Nanobody design against a DUF7768 domain-containing protein

A histidine on one helix, with an arginine a turn before it and a glutamate a turn after, marked the site on this target, a DUF7768 domain-containing protein from a Gammaproteobacteria bacterium. The structures and outcomes described here were all computed, with no affinity measurement behind them.

Target sequence (possibly a single domain of the protein): MKHIFIAGPYAGDQAVNVRDVLRAADHLLEIGYVPYAPHLTHFWDFAFPHNRHVWLTYHANWLRRCDALLRLPGQSEGADEEVDLATTLDIPVFITIGALVNKMPPNE

Starting nanobody (VHH): QVQLQESGGGLVQPGGSLRLSCAASGTLINESATGWYRQAPGKERELVASISTSGSANYAESVEGRFTISRDNVKNTLYLQMNSLKPEDTAMYYCRDFRHKSWGQGTQVTVSS

A model of the two together, with the target as the first chain:
């Protein structure tokens, strides 16, 4: 099964941004992917805080294990950094679920 | 067994509209992510639209704003409303159930003046 890193905004309306990431993640899960939603670590950070660089390293380590990155709409420096890393690692970047499914279909 | 049956295809002029239907049996349409694919002559099958069990829709860039995926849980039917049709939309259209990995037989859409 293909592993998909989801990159998207968090700052600003955090509840809406996390919901949008989770909506995309749940859609990917239902069509046969293994999504990674880094935004879930904010709940972890709430319970057990860490510096920003700890989380960036944690997410980068997971991105290295992914087959593709899905970039959700919206301005985000963190998401742009994740896209740059994916490009460096030759991990394909998609901006829609449709493009992802067509280029890297889920396993039959 | 899950069975999917498409209908509603046909010949239409550019700028016209069609609504495709996919009647499901052997499963409830709202318990699977479902979608519409199309295949034009000489091209690979491509995802046009998909809808999650929660009702979240996603579209190919080429159809965004013109096509709408929806479902009717009472009729157990998936729909694709296609507006502002272009010759490039000419293809065989297939219904897909992602959970059961099932395909319909297809319905032809031809957009020609």
């Amino acid at each position: 099964m293909k592993h998909i890193f989801i990159a998207g905004p968090y700052a600003g309306d955090q509840a809406v941004n996390v919901r949008d990431v989770l909506r995309a993640a749940d859609h990917l899960l239902e069509i046969g992917y293994v999504p990674y939603a880094p935004h879930l670590t904010h709940f972890w950070d709430f319970a057990f805080p860490h510096n920003r660089h700890v989380w960036l390293t944690y997410h980068a380590n997971w991105l290295r294990r992914c087959d593709a990155l899905l970039r959700l709409p919206g301005q985000s420096e963190g998401a742009d950094e994740e896209v740059d890393l994916a490009t460096t690692l030759d991990i394909p970047v998609f901006i829609t679920i449709g493009a992802l499914v067509n280029k890297m279909p889920p396993n039959e | 067994q899950v069975q999917l049956q498409e209908s509603g295809g046909g010949l239409v002029q550019p700028g016209g509209s069609l609504r495709l239907s996919c009647a499901a049996s052997g499963t409830l349409i709202n318990e699977s992510a479902t979608g519409w694919y199309r295949q034009a002559p000489g091209k690979e099958r491509e995802l046009v639209a998909s809808i999650s069990t929660s009702g979240s829709a996603n579209y190919a860039e080429s159809v965004e704003g013109r096509f709408t995926i929806s479902r009717d849980n009472v009729k157990n039917t998936l729909y694709l409303q296609m507006n502002s049709l272009k010759p490039e939309d000419t293809a065989m259209y297939y219904c897909r159930d992602f959970r059961h990995k099932s395909w319909g037989q297809g319905t032809q859409v031809t957009v020609s003046s």

Residues were numbered sequentially along each chain, not by an antibody scheme. In the starting model, the binder's CDR2 lay along that helix: Ser50 hydrogen-bonded to target His27, Ser52 rested against the same ring, Thr53 hydrogen-bonded to target Glu30, and Ser56 met target Arg23. Binder Ala33 in CDR1 also touched Glu30, and Phe98 in CDR3 lay against target Ile31.

On a second stretch of the target, binder Asn58 contacted Ile97, while framework Leu47 leaned on Val101 and made a backbone hydrogen bond to Asn102. Binder Arg96 and Lys101 reached target Glu108. Each trial made replacements in the binder and was compared with the incumbent, the best design up to that point.

Trial 1. S56T+R96I was predicted to impair binding. Binder Ser56 had touched target Arg23, and Arg96 had formed a salt bridge with target Glu108, but the variant could not be placed reliably. Isoleucine cannot pair with a carboxylate, which may have mattered, although the two replacements were not separated.

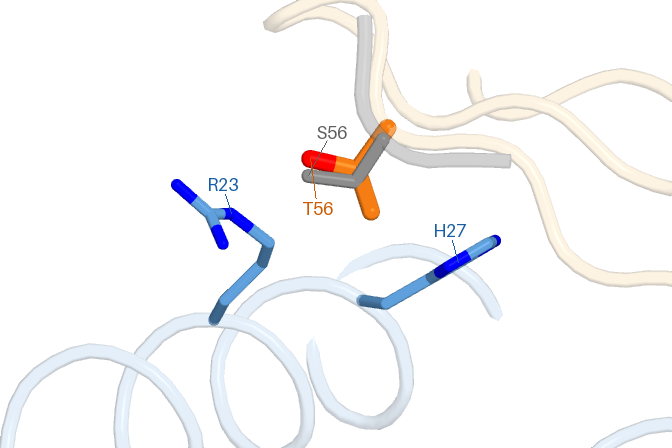
S56T beside target Arg23 and His27, with the old side chain in gray, the new one in orange and target residues in blue. Only one of the repeated predictions is pictured each time, with dashes for its possible hydrogen bonds; a bond that most other predictions lack is treated as absent in the text.

Trial 2. F98Y scored below the incumbent. The phenyl ring in CDR3 had rested on target Ile31, and tyrosine added only a hydroxyl to it. No dependable binding mode emerged in this background, so the contacts offered no explanation.

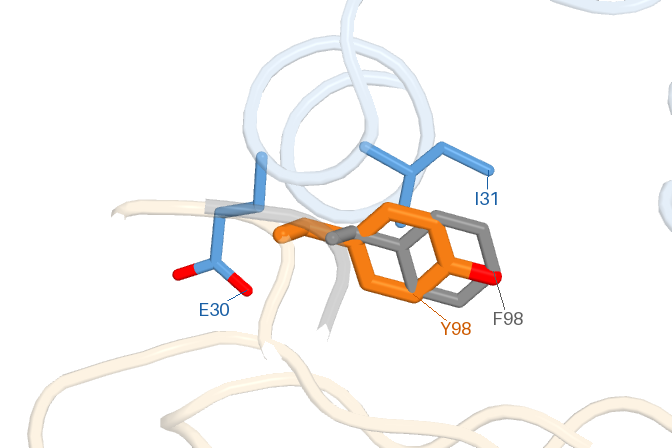
F98Y near target Glu30 and Ile31.

Trial 3. F98T was predicted to weaken binding, and its position on the target was uncertain. Threonine is short and partly polar, so it probably could not cover the hydrophobic side chain of target Ile31 as the ring had.

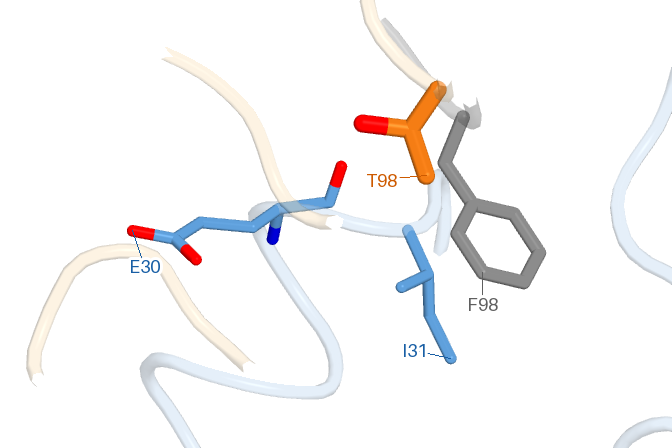
F98T near target Glu30 and Ile31, with the variant laid onto the earlier design's pose.

Trial 4. A33S+T53V was predicted to destabilize the complex. Both binder positions had contacted target Glu30, and the variant gave no trustworthy arrangement. Valine has the shape of threonine without its hydroxyl, so losing a hydrogen bond to the glutamate was a plausible cause. The more polar serine at 33 could also have contributed.

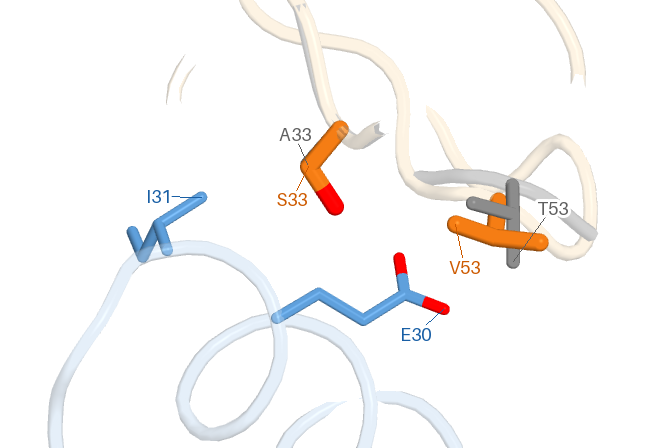
A33S+T53V near target Glu30 and Ile31, with the variant superposed on the earlier design's pose.

Trial 5. S56D+F98L scored below the incumbent. Aspartate might have paired with target Arg23, and leucine might have kept a hydrophobic contact with target Ile31, but the model was too uncertain to show either. The loss could not be assigned to one replacement.

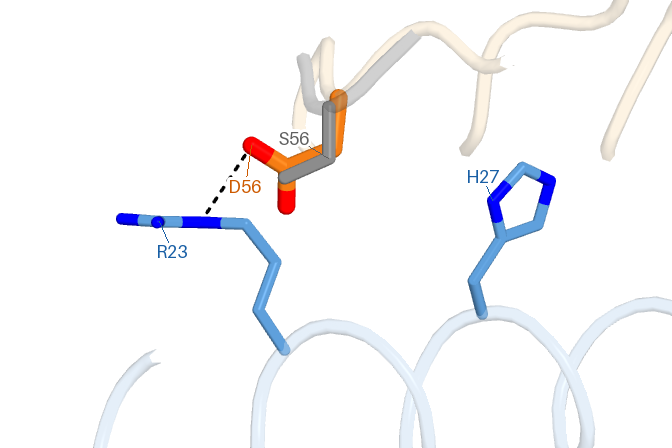
S56D near target Arg23 and His27.

Trial 6. With S50N, binding was predicted to weaken. The CDR2 serine had hydrogen-bonded to target His27, and the variant had no well-defined placement. Asparagine can also form hydrogen bonds, but its longer amide side chain may have been a poor fit for a distance set by a hydroxyl.

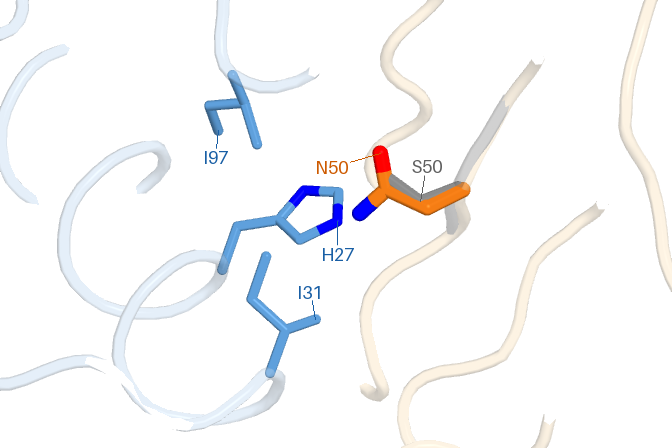
S50N among target His27, Ile31 and Ile97, with the variant laid onto the earlier design's pose.

Trial 7. S52L was predicted to impair binding. Binder Ser52 had sat directly against target His27, and with leucine the docking became unreliable. A small residue at this close approach to the helix may have left too little room for a bulky substitute.

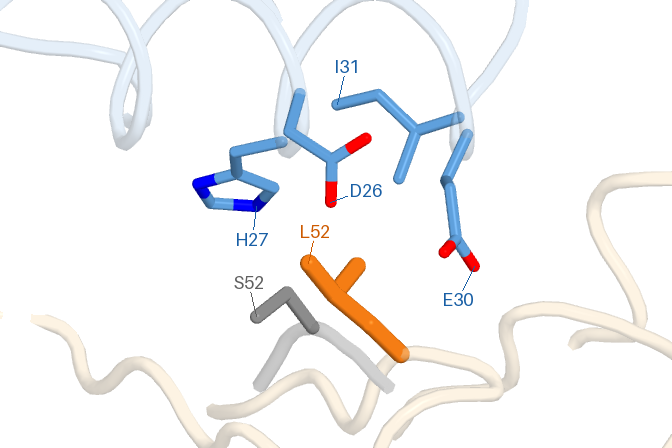
S52L facing target Asp26, His27, Glu30 and Ile31.

Trial 8. F98W scored about level with the incumbent. Tryptophan lay on target Ile31 as phenylalanine had, while the salt bridge from binder Arg96 to target Glu108 disappeared. The position evidently had room for a larger aromatic ring, but there was no net gain and the replacement was not kept.

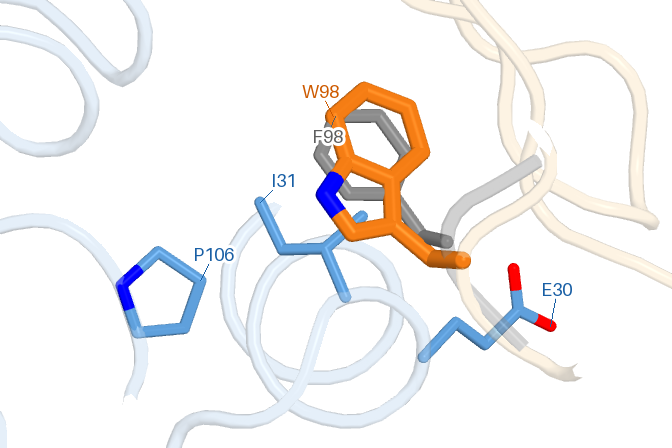
F98W near target Glu30, Ile31 and Pro106.

Trial 9. N58G left predicted binding essentially unchanged. Removing the CDR2 side chain gave up its contact with target Ile97, and the glycine only grazed target His27. Meanwhile, binder Ser56 gained a backbone hydrogen bond to His27. The two effects may have cancelled, and the starting design remained the incumbent.

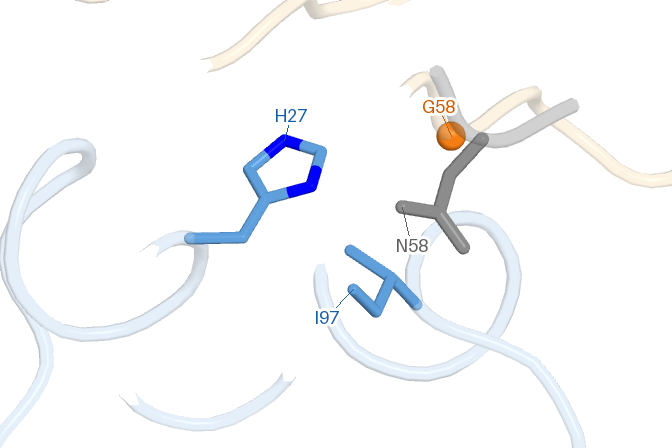
N58G near target His27 and Ile97.

Trial 10. A57V+N58A was predicted to improve binding. Binder Ala58 kept the contact with target Ile97, and Val57 only brushed target His27, as alanine had. Binder Ser56 now lay against His27 and hydrogen-bonded to it through both backbone and side chain. Together with trial 9, this suggested that a smaller residue at 58 let the loop settle onto the histidine, with a methyl group still available for Ile97. Valine's share was not isolated, and both replacements entered the new incumbent.

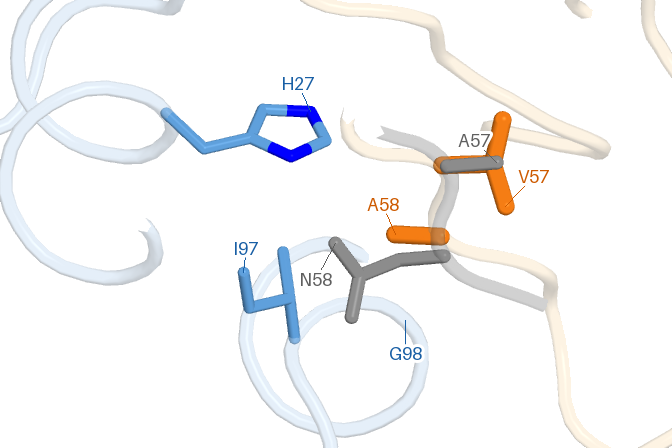
A57V+N58A near target His27, Ile97 and Gly98.

Trial 11. S52L+F98I scored far below the new incumbent. Binder Ser52 and Phe98 had contacted target His27 and Ile31 respectively, and the variant found no convincing fit. Leucine at 52 had already been unfavorable alone, so the result said little about isoleucine at 98.

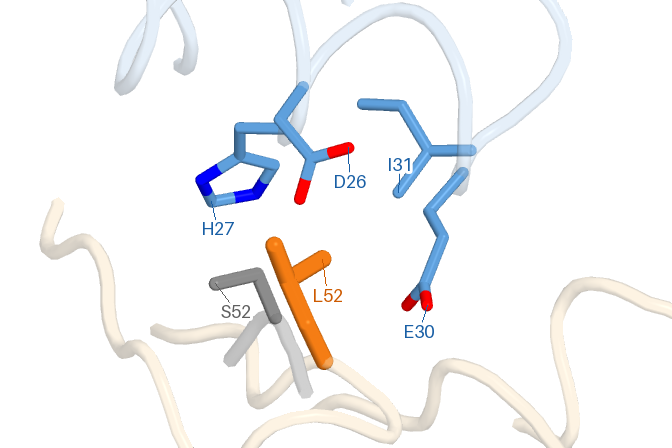
S52L near target Asp26, His27, Glu30 and Ile31.

Trial 12. V57L+F98M was predicted to destabilize the complex severely, and no reliable structure resulted. Binder Val57 had hardly reached target His27, whereas Phe98 had lain on target Ile31. Exchanging a rigid ring for flexible methionine may have loosened that contact, though leucine could equally have disturbed CDR2.

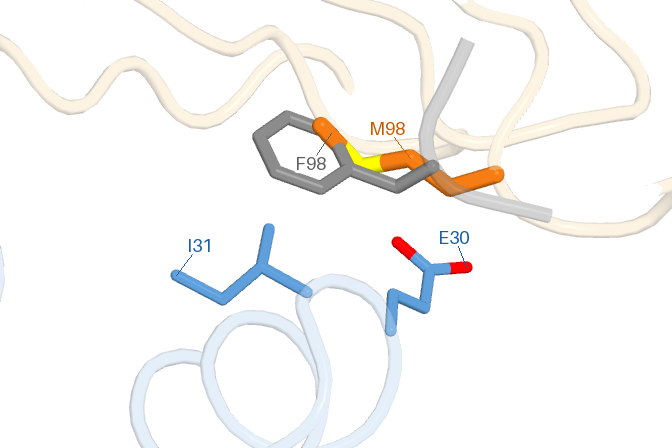
F98M near target Glu30 and Ile31.

Trial 13. A33G was predicted to weaken binding greatly. The methyl group in CDR1 had rested against target Glu30, and without it the binder's placement became doubtful. Glycine removes packing and frees the backbone, and either effect could account for so large a loss from so small a change.

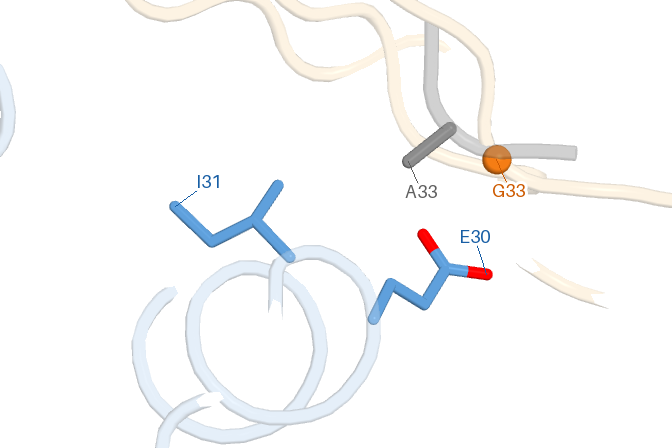
A33G near target Glu30 and Ile31.

Trial 14. S52T+S56F scored below the incumbent. Binder Thr52 stayed against target His27 and also reached Glu30. Phe56 retained the contact with target Arg23 but lost the packing and hydrogen bonds that serine had made with His27. That loss may have contributed, although crowding by threonine could not be excluded.

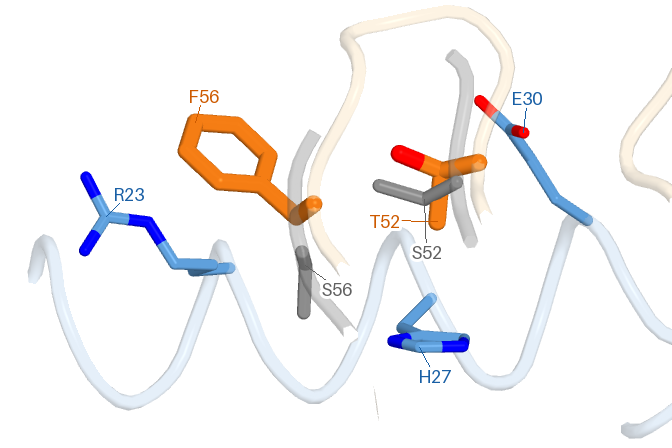
S52T+S56F near target Arg23, His27 and Glu30.

Trial 15. S56Y was predicted to strengthen binding. The tyrosine also gave up serine's hydrogen bonds to target His27, but its ring spread across target Arg23, Ala24, His27 and Ile97. The broader packing apparently outweighed the lost polar contacts, which meant those bonds were not indispensable. This single replacement was carried forward.

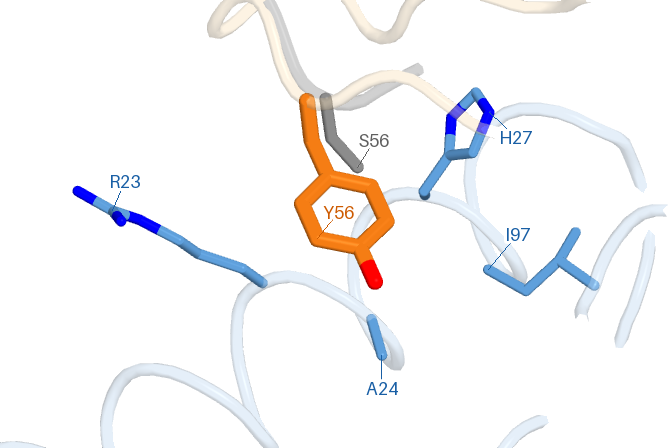
S56Y among target Arg23, Ala24, His27 and Ile97.

Trial 16. S50T+V57A was predicted to impair binding. Binder Thr50 preserved the hydrogen bond to target His27, and Ala57 just skimmed that residue, where valine had made no steady target contact. Binder Tyr56 lost touch with target Ala24. Valine may have helped shape the loop, but these small shifts did not clearly explain the result.

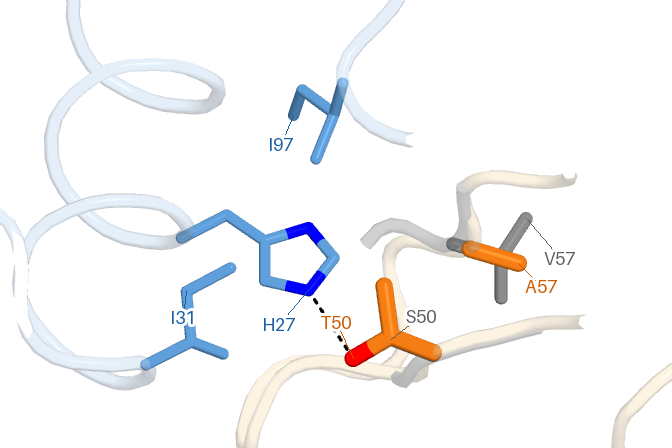
S50T+V57A near target His27, Ile31 and Ile97.

Trial 17. T53R+Y56F+Y59Q scored far below the incumbent. Binder Arg53 formed salt bridges with target Asp26 and Glu30, but lost threonine's backbone and side-chain hydrogen bonds to Glu30. Phe56 touched the same target residues as tyrosine, and Gln59 stayed at the fringe of target Gly98. The short hydrogen bonds may have held the loop better than a long, flexible ion pair, though the missing hydroxyl at 56 or ring at 59 could also have mattered.

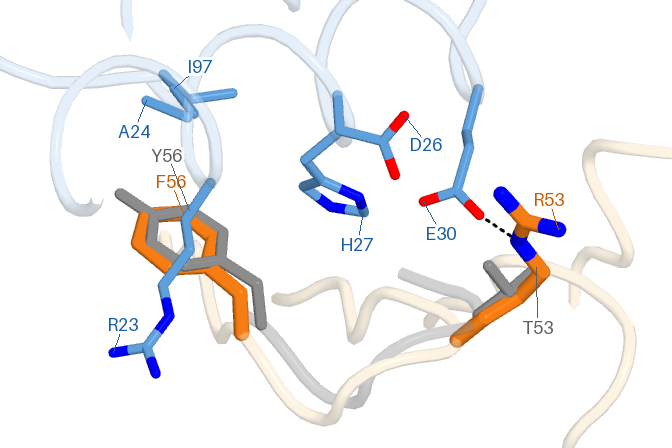
T53R+Y56F near target Arg23, Ala24, Asp26, His27, Glu30 and Ile97.

Trial 18. S50T+S54A+F98Y was predicted to stabilize the complex. Binder Thr50 kept the hydrogen bond to target His27 and added packing against it, Tyr98 lay on target Ile31, and position 54 had no steady target contact before or after. Tyr56 drew away from target Ala24 and His27. F98Y alone and S50T with V57A had both scored below earlier incumbents, so their effects seemed to depend on context, and no single replacement could take the credit. All three were kept.

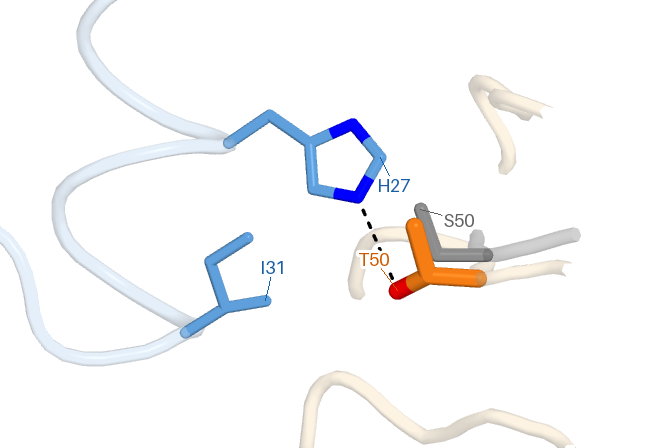
S50T near target His27 and Ile31.

The design from trial 18 was the best overall. It carried S50T+S54A+S56Y+A57V+N58A+F98Y and scored far above the start, although its predicted interface was only moderately confident.

Final nanobody: QVQLQESGGGLVQPGGSLRLSCAASGTLINESATGWYRQAPGKERELVATISTAGYVAYAESVEGRFTISRDNVKNTLYLQMNSLKPEDTAMYYCRDYRHKSWGQGTQVTVSS

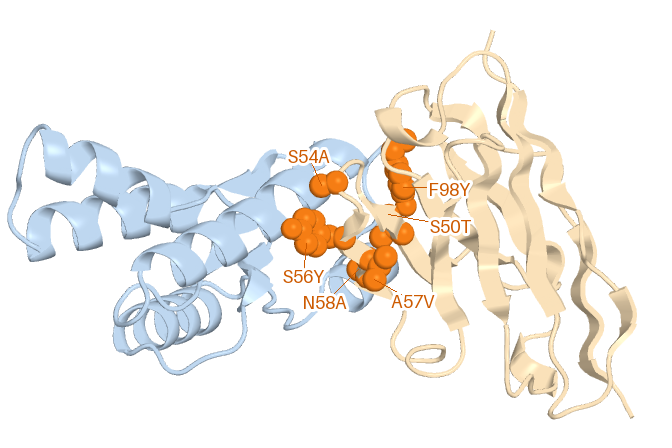
The whole final complex, with the target in pale blue, the binder in pale orange and the side chains that differ from the start as orange spheres.

The predictions favored a close fit around target His27 and Glu30, made mostly by small binder residues. These were a hydroxyl side chain at 50 to hydrogen-bond with His27, serine at 52 against its ring, threonine at 53 to hydrogen-bond with Glu30, and alanine at 33 against that same glutamate.

Larger rings were favored on either side of this core. Tyrosine at binder 56 gave the only isolated gain and, in the final model, lay on target Arg23. Target Ile31 accepted an aromatic residue at binder 98, with the choice of ring depending on the background. Alanine at 58, introduced with valine at 57, suited target Ile97. Binder Leu47 against target Val101 and Asn102, and binder Lys101 against target Glu108, persisted but were never varied. The starting salt bridge from Arg96 was absent from the final interface.

The predictions argued against glycine at binder 33, asparagine at 50, leucine at 52 and threonine at 98. On weaker evidence from combined replacements, they also disfavored other non-aromatic residues at 98 and giving up Thr53, even in exchange for new salt bridges.